# Nanobody design against a Hyphomicrobium GIY-YIG domain-containing protein

Target, a GIY-YIG domain-containing protein from Hyphomicrobium: MGLQGFAPQKNVERIPAVYWPGVSGALHLHWAFSCRELPPFAAGHFNYVFVRSMPDGERTPLFIGETANFIERMQDHEQWRNAICLGMNEVHVNLSADSYWGRRLIESDLLQTHRPPLNRG

Starting nanobody, numbered sequentially along the chain: QVQLVESGGGLVQAGGSLRLSCAASGSIFGILSKGWYRQAPGKQRELVATIDSSGSTSYADSVKGRFTISRDNAKNTVYLQMNSLKPEDTAVYYCRHLQLLGGTLFYYWGQGTQVTVSS

Predicted structure:
Amino acid sequence: MGLQGFAPQKNVERIPAVYWPGVSGALHLHWAFSCRELPPFAAGHFNYVFVRSMPDGERTPLFIGETANFIERMQDHEQWRNAICLGMNEVHVNLSADSYWGRRLIESDLLQTHRPPLNRG
Amino acid sequence: QVQLVESGGGLVQAGGSLRLSCAASGSIFGILSKGWYRQAPGKQRELVATIDSSGSTSYADSVKGRFTISRDNAKNTVYLQMNSLKPEDTAVYYCRHLQLLGGTLFYYWGQGTQVTVSS
């Protein structure tokens, strides 16, 4: 608690912002969600990163992708189980692109910098 | 800021039905998703149903075929129709909205409404 005891907004949670750099030098804004509580988009068009986030603040990207249908993609995503085995606890979601082309550009920019273990297979 | 008020909870016999309502007021621009969550005593809060701005819906497996989320955008209200209720549906039900405002994402929660299903 520790607030003023007045209700500016007791039931508000800010979603953490995380920037992932690309090879272009761009910083790509992502929103960090727990993998146990997937983003509440029924059909999402976005870029995503499977992430292992450690208590010391270290964040390791395990898989980088894009999708036009996030919920369907995640239900049978082969790399989901592999990411869990590697310690995934977060999914970072980037909402910036509004087209397939835009998502592919962001995906490529991130992959050329980070080269996550699950994208190598 | 967004304010969410749930209503429609109560005591009902197994097999019965209830309809929950969640009215939104305040700065409601930029809401990307609306949803219902529930929490039984001693358990973690779980997702029940969501509806996004396009009208696409998603449901927890435990409620598929029994619960239906819907919305009335003119009234800024989202509904949860709960049919074939079971004692295991007993919980406090919370409305939650996801809003993109000023380049930041926020969850907003209601205060909750109790649903109790007797056998």
């Amino acid at each position: 608690m520790g607030l003023q005891g007045f209700a500016p907004q007791k039931n508000v949670e800010r979603i953490p912002a995380v920037y992932w750099p690309g090879v272009s030098g761009a910083l790509h804004l992502h929103w960090a969600f727990s993998c146990r509580e997937l983003p509440p988009f029924a059909a999402g068009h976005f870029n995503y990163v499977f992430v292992r986030s450690m208590p010391d603040g270290e964040r390791t990207p395990l898989f980088i992708g894009e999708t036009a249908n996030f919920i369907e993609r995640m239900q049978d995503h082969e790399q989901w189980r592999n990411a869990i085995c590697l310690g995934m606890n977060e999914v970072h979601v980037n909402l910036s692109a509004d087209s397939y082309w835009g998502r592919r550009l962001i995906e490529s920019d991130l992959l050329q910098t980070h080269r996550p273990p699950l994208n190598r297979g | 800021q967004v304010q969410l008020v749930e209503s429609g909870g109560g005591l009902v016999q197994a097999g019965g039905s209830l309809r929950l309502s969640c009215a939104a007021s305040g700065s409601i621009f930029g809401i990307l998703s609306k949803g219902w969550y529930r929490q039984a005593p001693g358990k973690q809060r779980e997702l029940v149903a969501t509806i996004d701005s396009s009208g696409s819906t998603s449901y927890a497996d435990s409620v598929k075929g029994r619960f239906t989320i819907s919305r009335d955008n003119a009234k800024n209200t989202v509904y949860l129709q709960m049919n074939s209720l079971k004692p295991e549906d007993t919980a406090v039900y919370y409305c939650r909205h996801l809003q993109l405002l000023g380049g930041t994402l926020f969850y907003y929660w209601g205060q909750g409404t109790q649903v109790t299903v007797s056998s």

All structures and effects described here are computed predictions that no experiment has checked.

Trial 1. Leu98Ile and Tyr107Phe, both in CDR3, made predicted binding much weaker. Ile98 still lay against target Pro40 and Phe41. Phe107 kept the tyrosine's backbone hydrogen bond to target Glu13 and its packing against Ile15, Phe33 and Pro40. Elsewhere, binder Ser33 lost its packing against target Pro40, while binder Leu105 reached target Phe33. These small shifts did not explain so large a drop. The starting design remained the baseline.

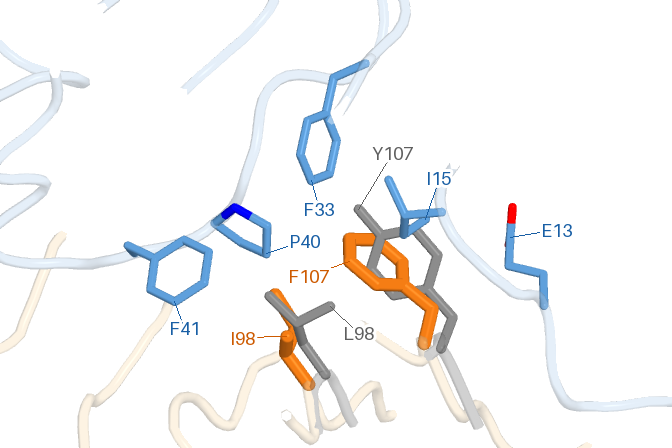
Leu98Ile and Tyr107Phe near target Glu13, Ile15, Phe33, Pro40 and Phe41, with old side chains in gray, new ones in orange and target residues in blue. Each close-up shows one of several predicted models, with close polar atoms joined by dashes; a bond that most other predictions lack is treated as absent in the text.

Trial 2. With Ser33Asn in CDR1 and Leu105Phe in CDR3, predicted affinity was lower. Ser33 had hydrogen-bonded to the backbone of target Pro40, whereas the longer asparagine only grazed that residue. Phe105 kept the leucine's backbone bond to target Ile15 and its packing against Ile15 and Trp31, and added Phe33 and Leu95. The extra hydrophobic contact may not have made up for the lost hydrogen bond. Neither replacement was kept.

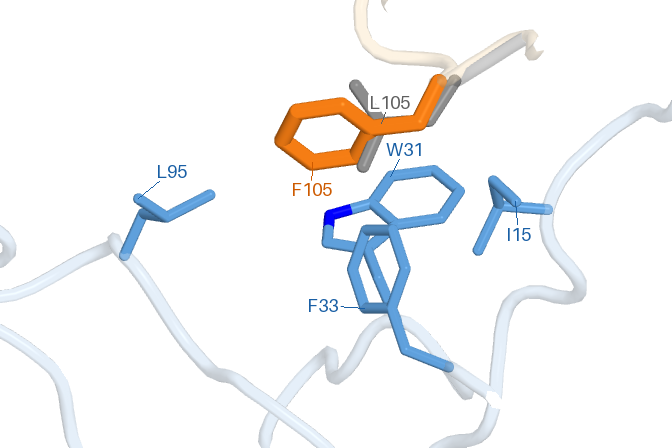
Leu105Phe beside target Ile15, Trp31, Phe33 and Leu95.

Trial 3. Ser56Glu in CDR2 and Leu105Ile in CDR3 weakened the modelled interaction greatly, and the variant could not be placed reliably on the target. Ser56 had sat at the fringe, near target Ala42 and Ala43, while Leu105 had made both backbone and side-chain contact with target Ile15. Isoleucine branches closer to the backbone than leucine and may have fitted poorly there. The baseline stood.

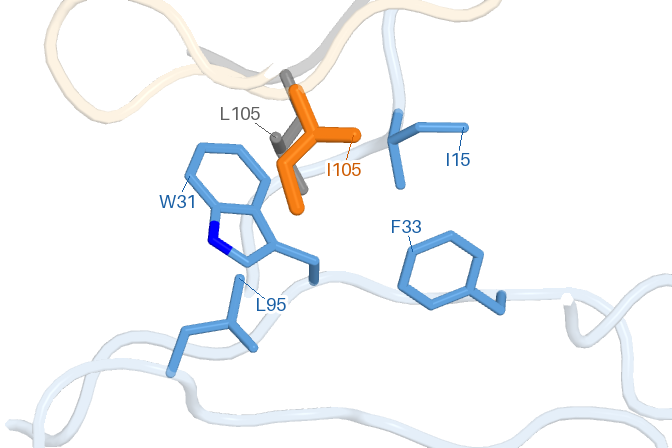
Leu105Ile with target Ile15, Trp31, Phe33 and Leu95.

Trial 4. Computed binding went down with Ser33Arg in CDR1 and Phe106Ile in CDR3. Arg33 gave up the serine's hydrogen bond to target Pro40 but formed a salt bridge with Glu37 and a hydrogen bond to the Leu38 backbone. Ile106 only brushed target Val12 and Arg14, where the flat phenylalanine ring had rested. Binder Thr50, Leu98 and Thr104 also lost packing, so the new polar bonds may have cost too much fit elsewhere. The pair was dropped.

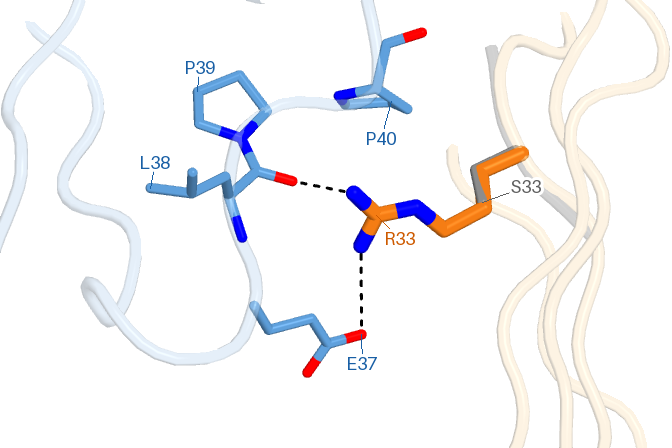
Ser33Arg near target Glu37, Leu38, Pro39 and Pro40, with the old binder laid onto the new pose.

Trial 5. Leu32Thr in CDR1 and Leu98Ser in CDR3 gave far lower predicted affinity and no dependable model of the complex. Both leucines had leaned on target Phe41, and Leu98 on Pro40 as well. Smaller, polar side chains would probably have left this hydrophobic stretch of the target's loop poorly covered. Both leucines stayed.

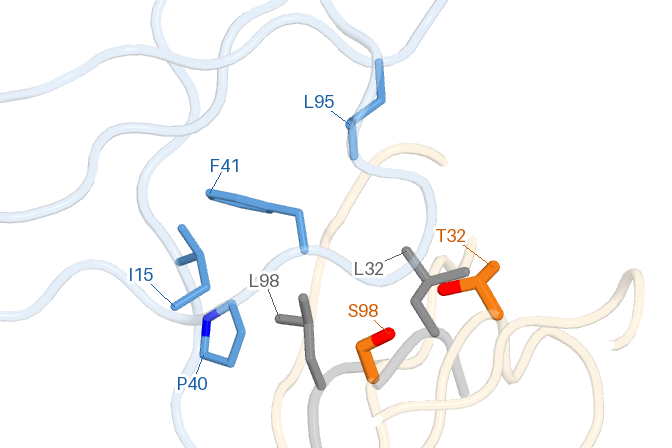
Leu32Thr and Leu98Ser near target Ile15, Pro40, Phe41 and Leu95.

Trial 6. Predicted binding was much weaker with Leu32Trp in CDR1 and Leu105Lys in CDR3, and the binder's position became uncertain. Tryptophan added considerable bulk where Leu32 had met target Phe41. Lysine put a charge where Leu105 had lain against target Ile15 and Trp31, a nonpolar surface unlikely to compensate for stripping water from it. The baseline was unchanged.

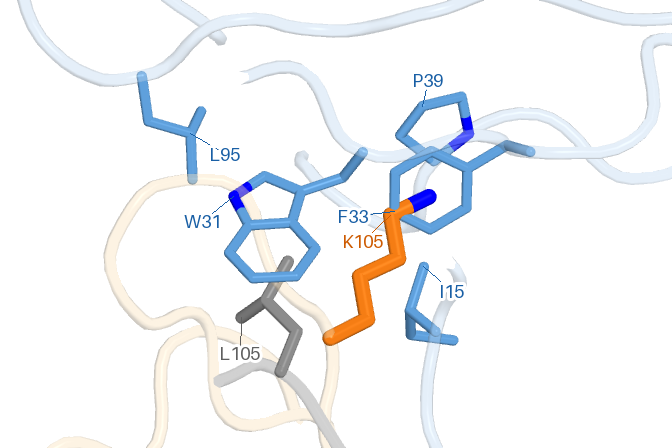
Leu105Lys near target Ile15, Trp31, Phe33 and Leu95, with the variant laid onto the earlier design's pose.

Trial 7. After Thr50Arg in CDR2 and Tyr107Val in CDR3, computed binding fell sharply and no trustworthy pose emerged. Thr50 had touched target Pro40, where a long, charged arginine may have lacked room. Tyr107 had spanned target Ile15, Phe33 and Pro40 while bonding to the Glu13 backbone. Valine offered less reach, but its share of the loss could not be separated from the arginine's. Neither was carried forward.

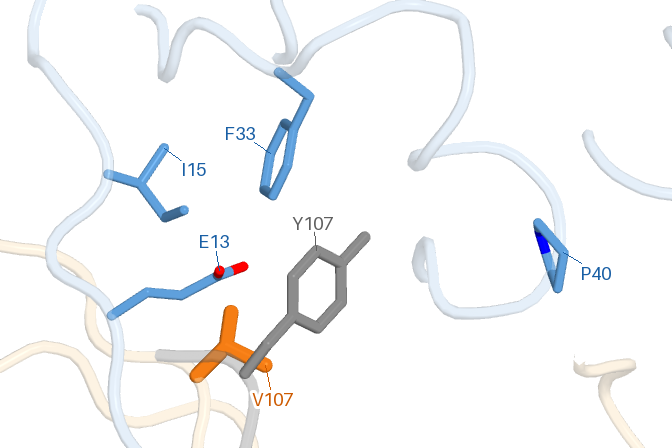
Tyr107Val beside target Glu13, Ile15, Phe33 and Pro40.

Trial 8. Ser58Gly in CDR2 and Leu98His in CDR3 left the modelled interaction much weaker, with no convincing docked arrangement. Ser58 had made only glancing contact with target Ala42, though glycine could have loosened the binder's own backbone. Histidine set a rigid, polar ring where Leu98 had fitted against target Pro40 and Phe41, which seemed the likelier cause. The starting design was retained.

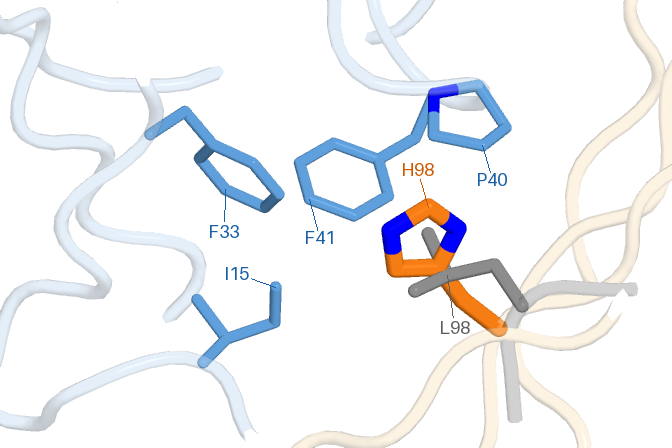
Leu98His with target Ile15, Phe33, Pro40 and Phe41.

Trial 9. The neighboring CDR3 replacements Leu105Val and Phe106Leu lowered predicted affinity greatly, and the pose could not be trusted. Leu105 had covered target Ile15 and Trp31, and Phe106 had covered Val12 and Arg14. Both new side chains were hydrophobic but smaller, which suggested that shape and reach mattered along this target strand. The baseline kept its original residues.

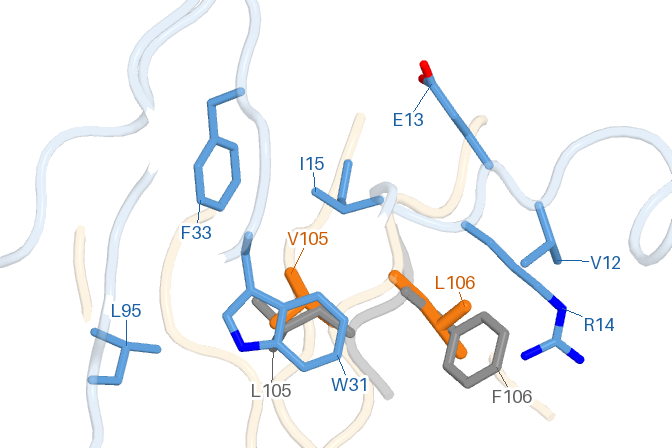
Leu105Val and Phe106Leu near target Val12, Arg14, Ile15 and Trp31.

Trial 10. Thr57Pro in CDR2 and Leu98Trp in CDR3 made predicted binding weaker. Pro57 lost the threonine's faint contact with target Ala42. Trp98 stayed on target Pro40 and reached Ile15, Phe33 and Pro39, but left Phe41. Binder Tyr107 lost target Phe33 and binder Ser33 lost its packing against Pro40, so the large ring may have displaced its neighbors. A salt bridge appeared between framework Arg45 and target Glu37, but the variant was set aside.

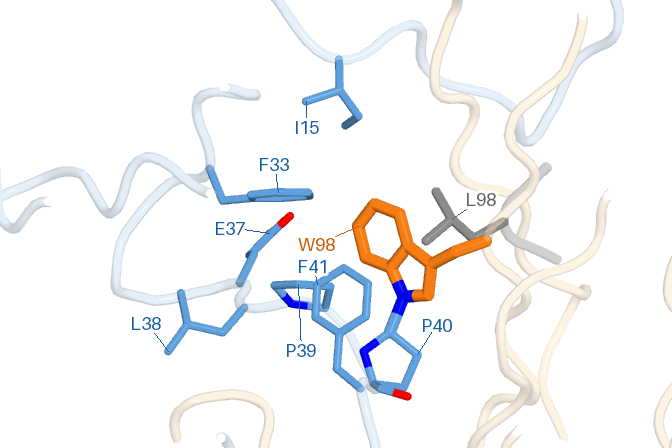
Leu98Trp among target Ile15, Phe33, Pro39, Pro40 and Phe41.

Trial 11. The modelled interaction got weaker with Ser33Arg in CDR1 and Thr50Val in CDR2. Both positions moved off target Pro40, Arg33 to Ala42 and Val50 to Ala42 and Ala43, and the serine's hydrogen bond disappeared. Binder Leu32 also left target Phe41. Framework Tyr37 and Arg45 gained contacts with target Pro39 and Glu37 respectively, apparently too little to offset the looser hold on Pro40. The baseline remained.

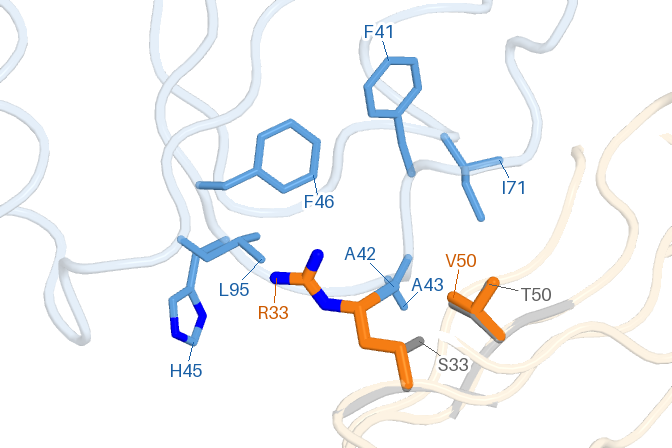
Ser33Arg and Thr50Val near target Phe41, Ala42 and Ala43, with the old binder laid onto the new pose.

Trial 12. Ser58Glu in CDR2 and Leu105Ile in CDR3 sent computed binding far down, leaving the complex without a reliable pose. Ser58 had hardly met target Ala42, whereas Leu105 had been seated against target Ile15 and Trp31. The echo of trial 3 pointed to the isoleucine, although both variants also added a glutamate to CDR2. Neither replacement was adopted.

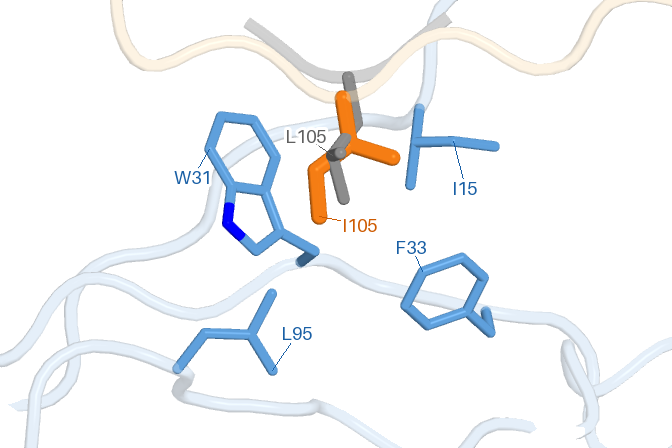
Leu105Ile near target Ile15, Trp31, Phe33 and Leu95.

Trial 13. With Phe106Tyr and Tyr107Asp in CDR3, predicted affinity was higher. Tyr106 kept a ring against target Arg14 but eased off Val12. Asp107 preserved the backbone bond to target Glu13 and the contact with Ile15, while giving up Phe33 and Pro40. Framework Tyr37 now met target Pro40 and hydrogen-bonded to the Leu38 backbone. Binder Arg45 took over the salt bridge to target Glu37 from Arg96, and binder Leu32 left Phe41. The smaller residue at 107 may have let the target's loop settle against the framework, though neither replacement was tested alone. This variant became the baseline.

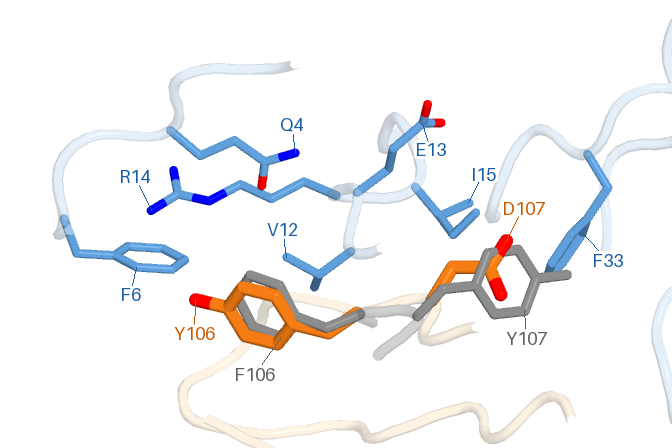
Phe106Tyr and Tyr107Asp beside target Val12, Glu13, Arg14, Ile15 and Phe33.

Trial 14. Ser33Met in CDR1 and Tyr106Val in CDR3 made predicted binding much weaker than the new baseline's, with no credible placement on the target. Methionine lacked the hydroxyl suited to bonding with the backbone of target Pro40, and valine lacked the ring that had lain along target Arg14. Either loss could have mattered, as trials 4 and 9 had also suggested for the ring. The trial 13 design stayed.

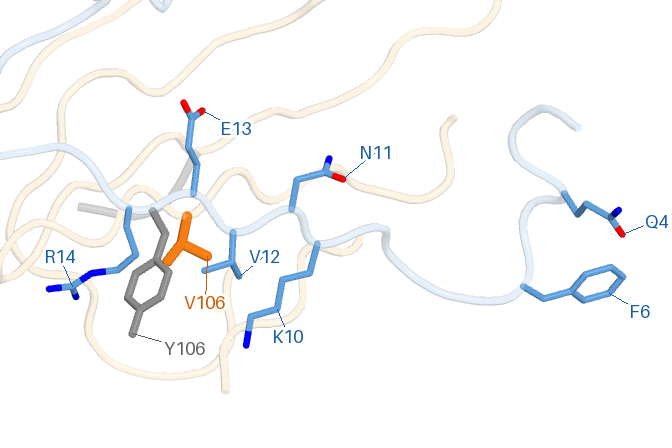
Tyr106Val near target Val12, Glu13 and Arg14.

Trial 15. Computed binding stayed about the same with Asp52Gly and Ser56Arg, both in CDR2. The old residues had only skimmed target Ala42 and Ala43. Gly52 remained marginal, Arg56 came to rest against Ala43, and binder Arg96 gained a hydrogen bond to the backbone of target Glu37. This edge of the interface seemed tolerant of changes in size and charge. The pair was not kept.

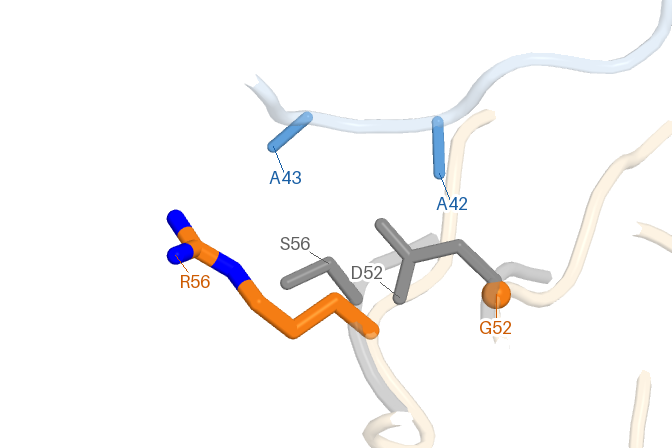
Asp52Gly and Ser56Arg next to target Ala42 and Ala43.

Trial 16. Arg96Leu and Asp107Glu in CDR3 lowered predicted affinity. Leu96 touched target Pro40 as the arginine had, but removed a positive charge from the neighborhood of the target's acidic Glu37. Glu107 kept the backbone bond to target Glu13 and the contact with Ile15, yet its longer side chain brought a negative charge close to that of Glu13. Repulsion was a plausible cause. The baseline did not change.

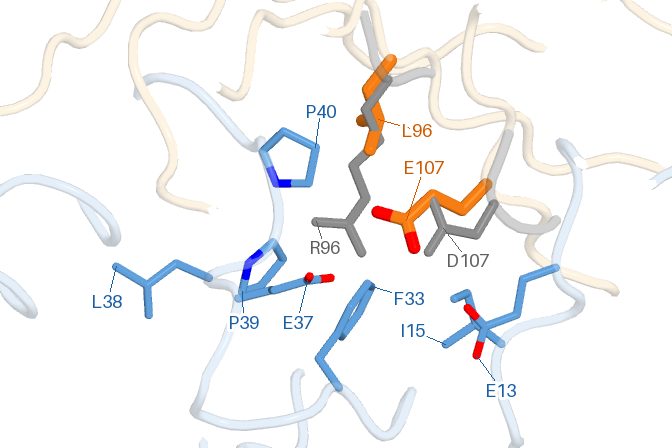
Arg96Leu and Asp107Glu near target Glu13, Ile15, Glu37 and Pro40.

Trial 17. Lys34Gln in CDR1 and Thr104Glu in CDR3 made the modelled interaction stronger. Gln34, like the lysine, scarcely reached target Pro40. Glu104 kept the threonine's packing against target Arg14 and added a salt bridge to it, while framework Tyr37 lost its packing against Pro40. The new charge pair was the likeliest source of the gain, although a contribution from Gln34 could not be excluded. Both replacements were kept.

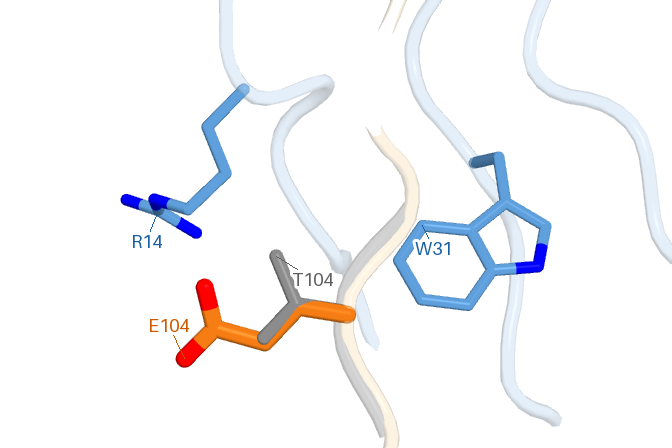
Thr104Glu beside target Arg14 and Trp31.

The trial 17 design was the best overall. It carried Lys34Gln, Thr104Glu, Phe106Tyr and Tyr107Asp, had a confidently modelled interface, and was predicted to bind much more strongly than the starting design.

Final nanobody: QVQLVESGGGLVQAGGSLRLSCAASGSIFGILSQGWYRQAPGKQRELVATIDSSGSTSYADSVKGRFTISRDNAKNTVYLQMNSLKPEDTAVYYCRHLQLLGGELYDYWGQGTQVTVSS

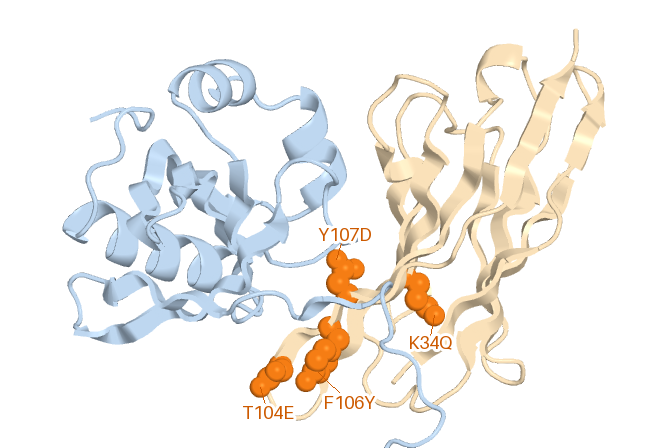
The whole final complex, with the target in pale blue, the binder in pale orange and the side chains that differ from the start as orange spheres.

The predictions favored a binder that held two parts of this target. The first was the stretch from target Asn11 to Ile15, to which binder residues 105, 107 and 109 paired backbone to backbone. The preferred side chains there were glutamate at 104 and an aromatic ring at 106, both against target Arg14, and leucine at 105 against target Ile15, Trp31 and Phe33. Position 107 did not need a ring, and a short aspartate served in the best design.

The second was the target's loop from Glu37 to Ala42. It was best matched by a small hydrogen-bonding serine at binder position 33, threonine at 50 and leucine at 98, all gathered around target Pro40. Binder Tyr37 and Arg96 bonded to the backbone of target Leu38, and binder Arg45 supplied a positive charge for Glu37. Binder positions 52 and 56 appeared to matter little.

The predictions disfavored larger residues at binder position 33, any tested substitute for leucine at 98 or 105, aliphatic residues at 106, and a longer acid at 107 near target Glu13. Because replacements always came in pairs, these preferences remained inferences. Added contacts alone did not raise predicted affinity, and the favored designs kept the fit at target Ile15 and Pro40 while adding polar partners around it.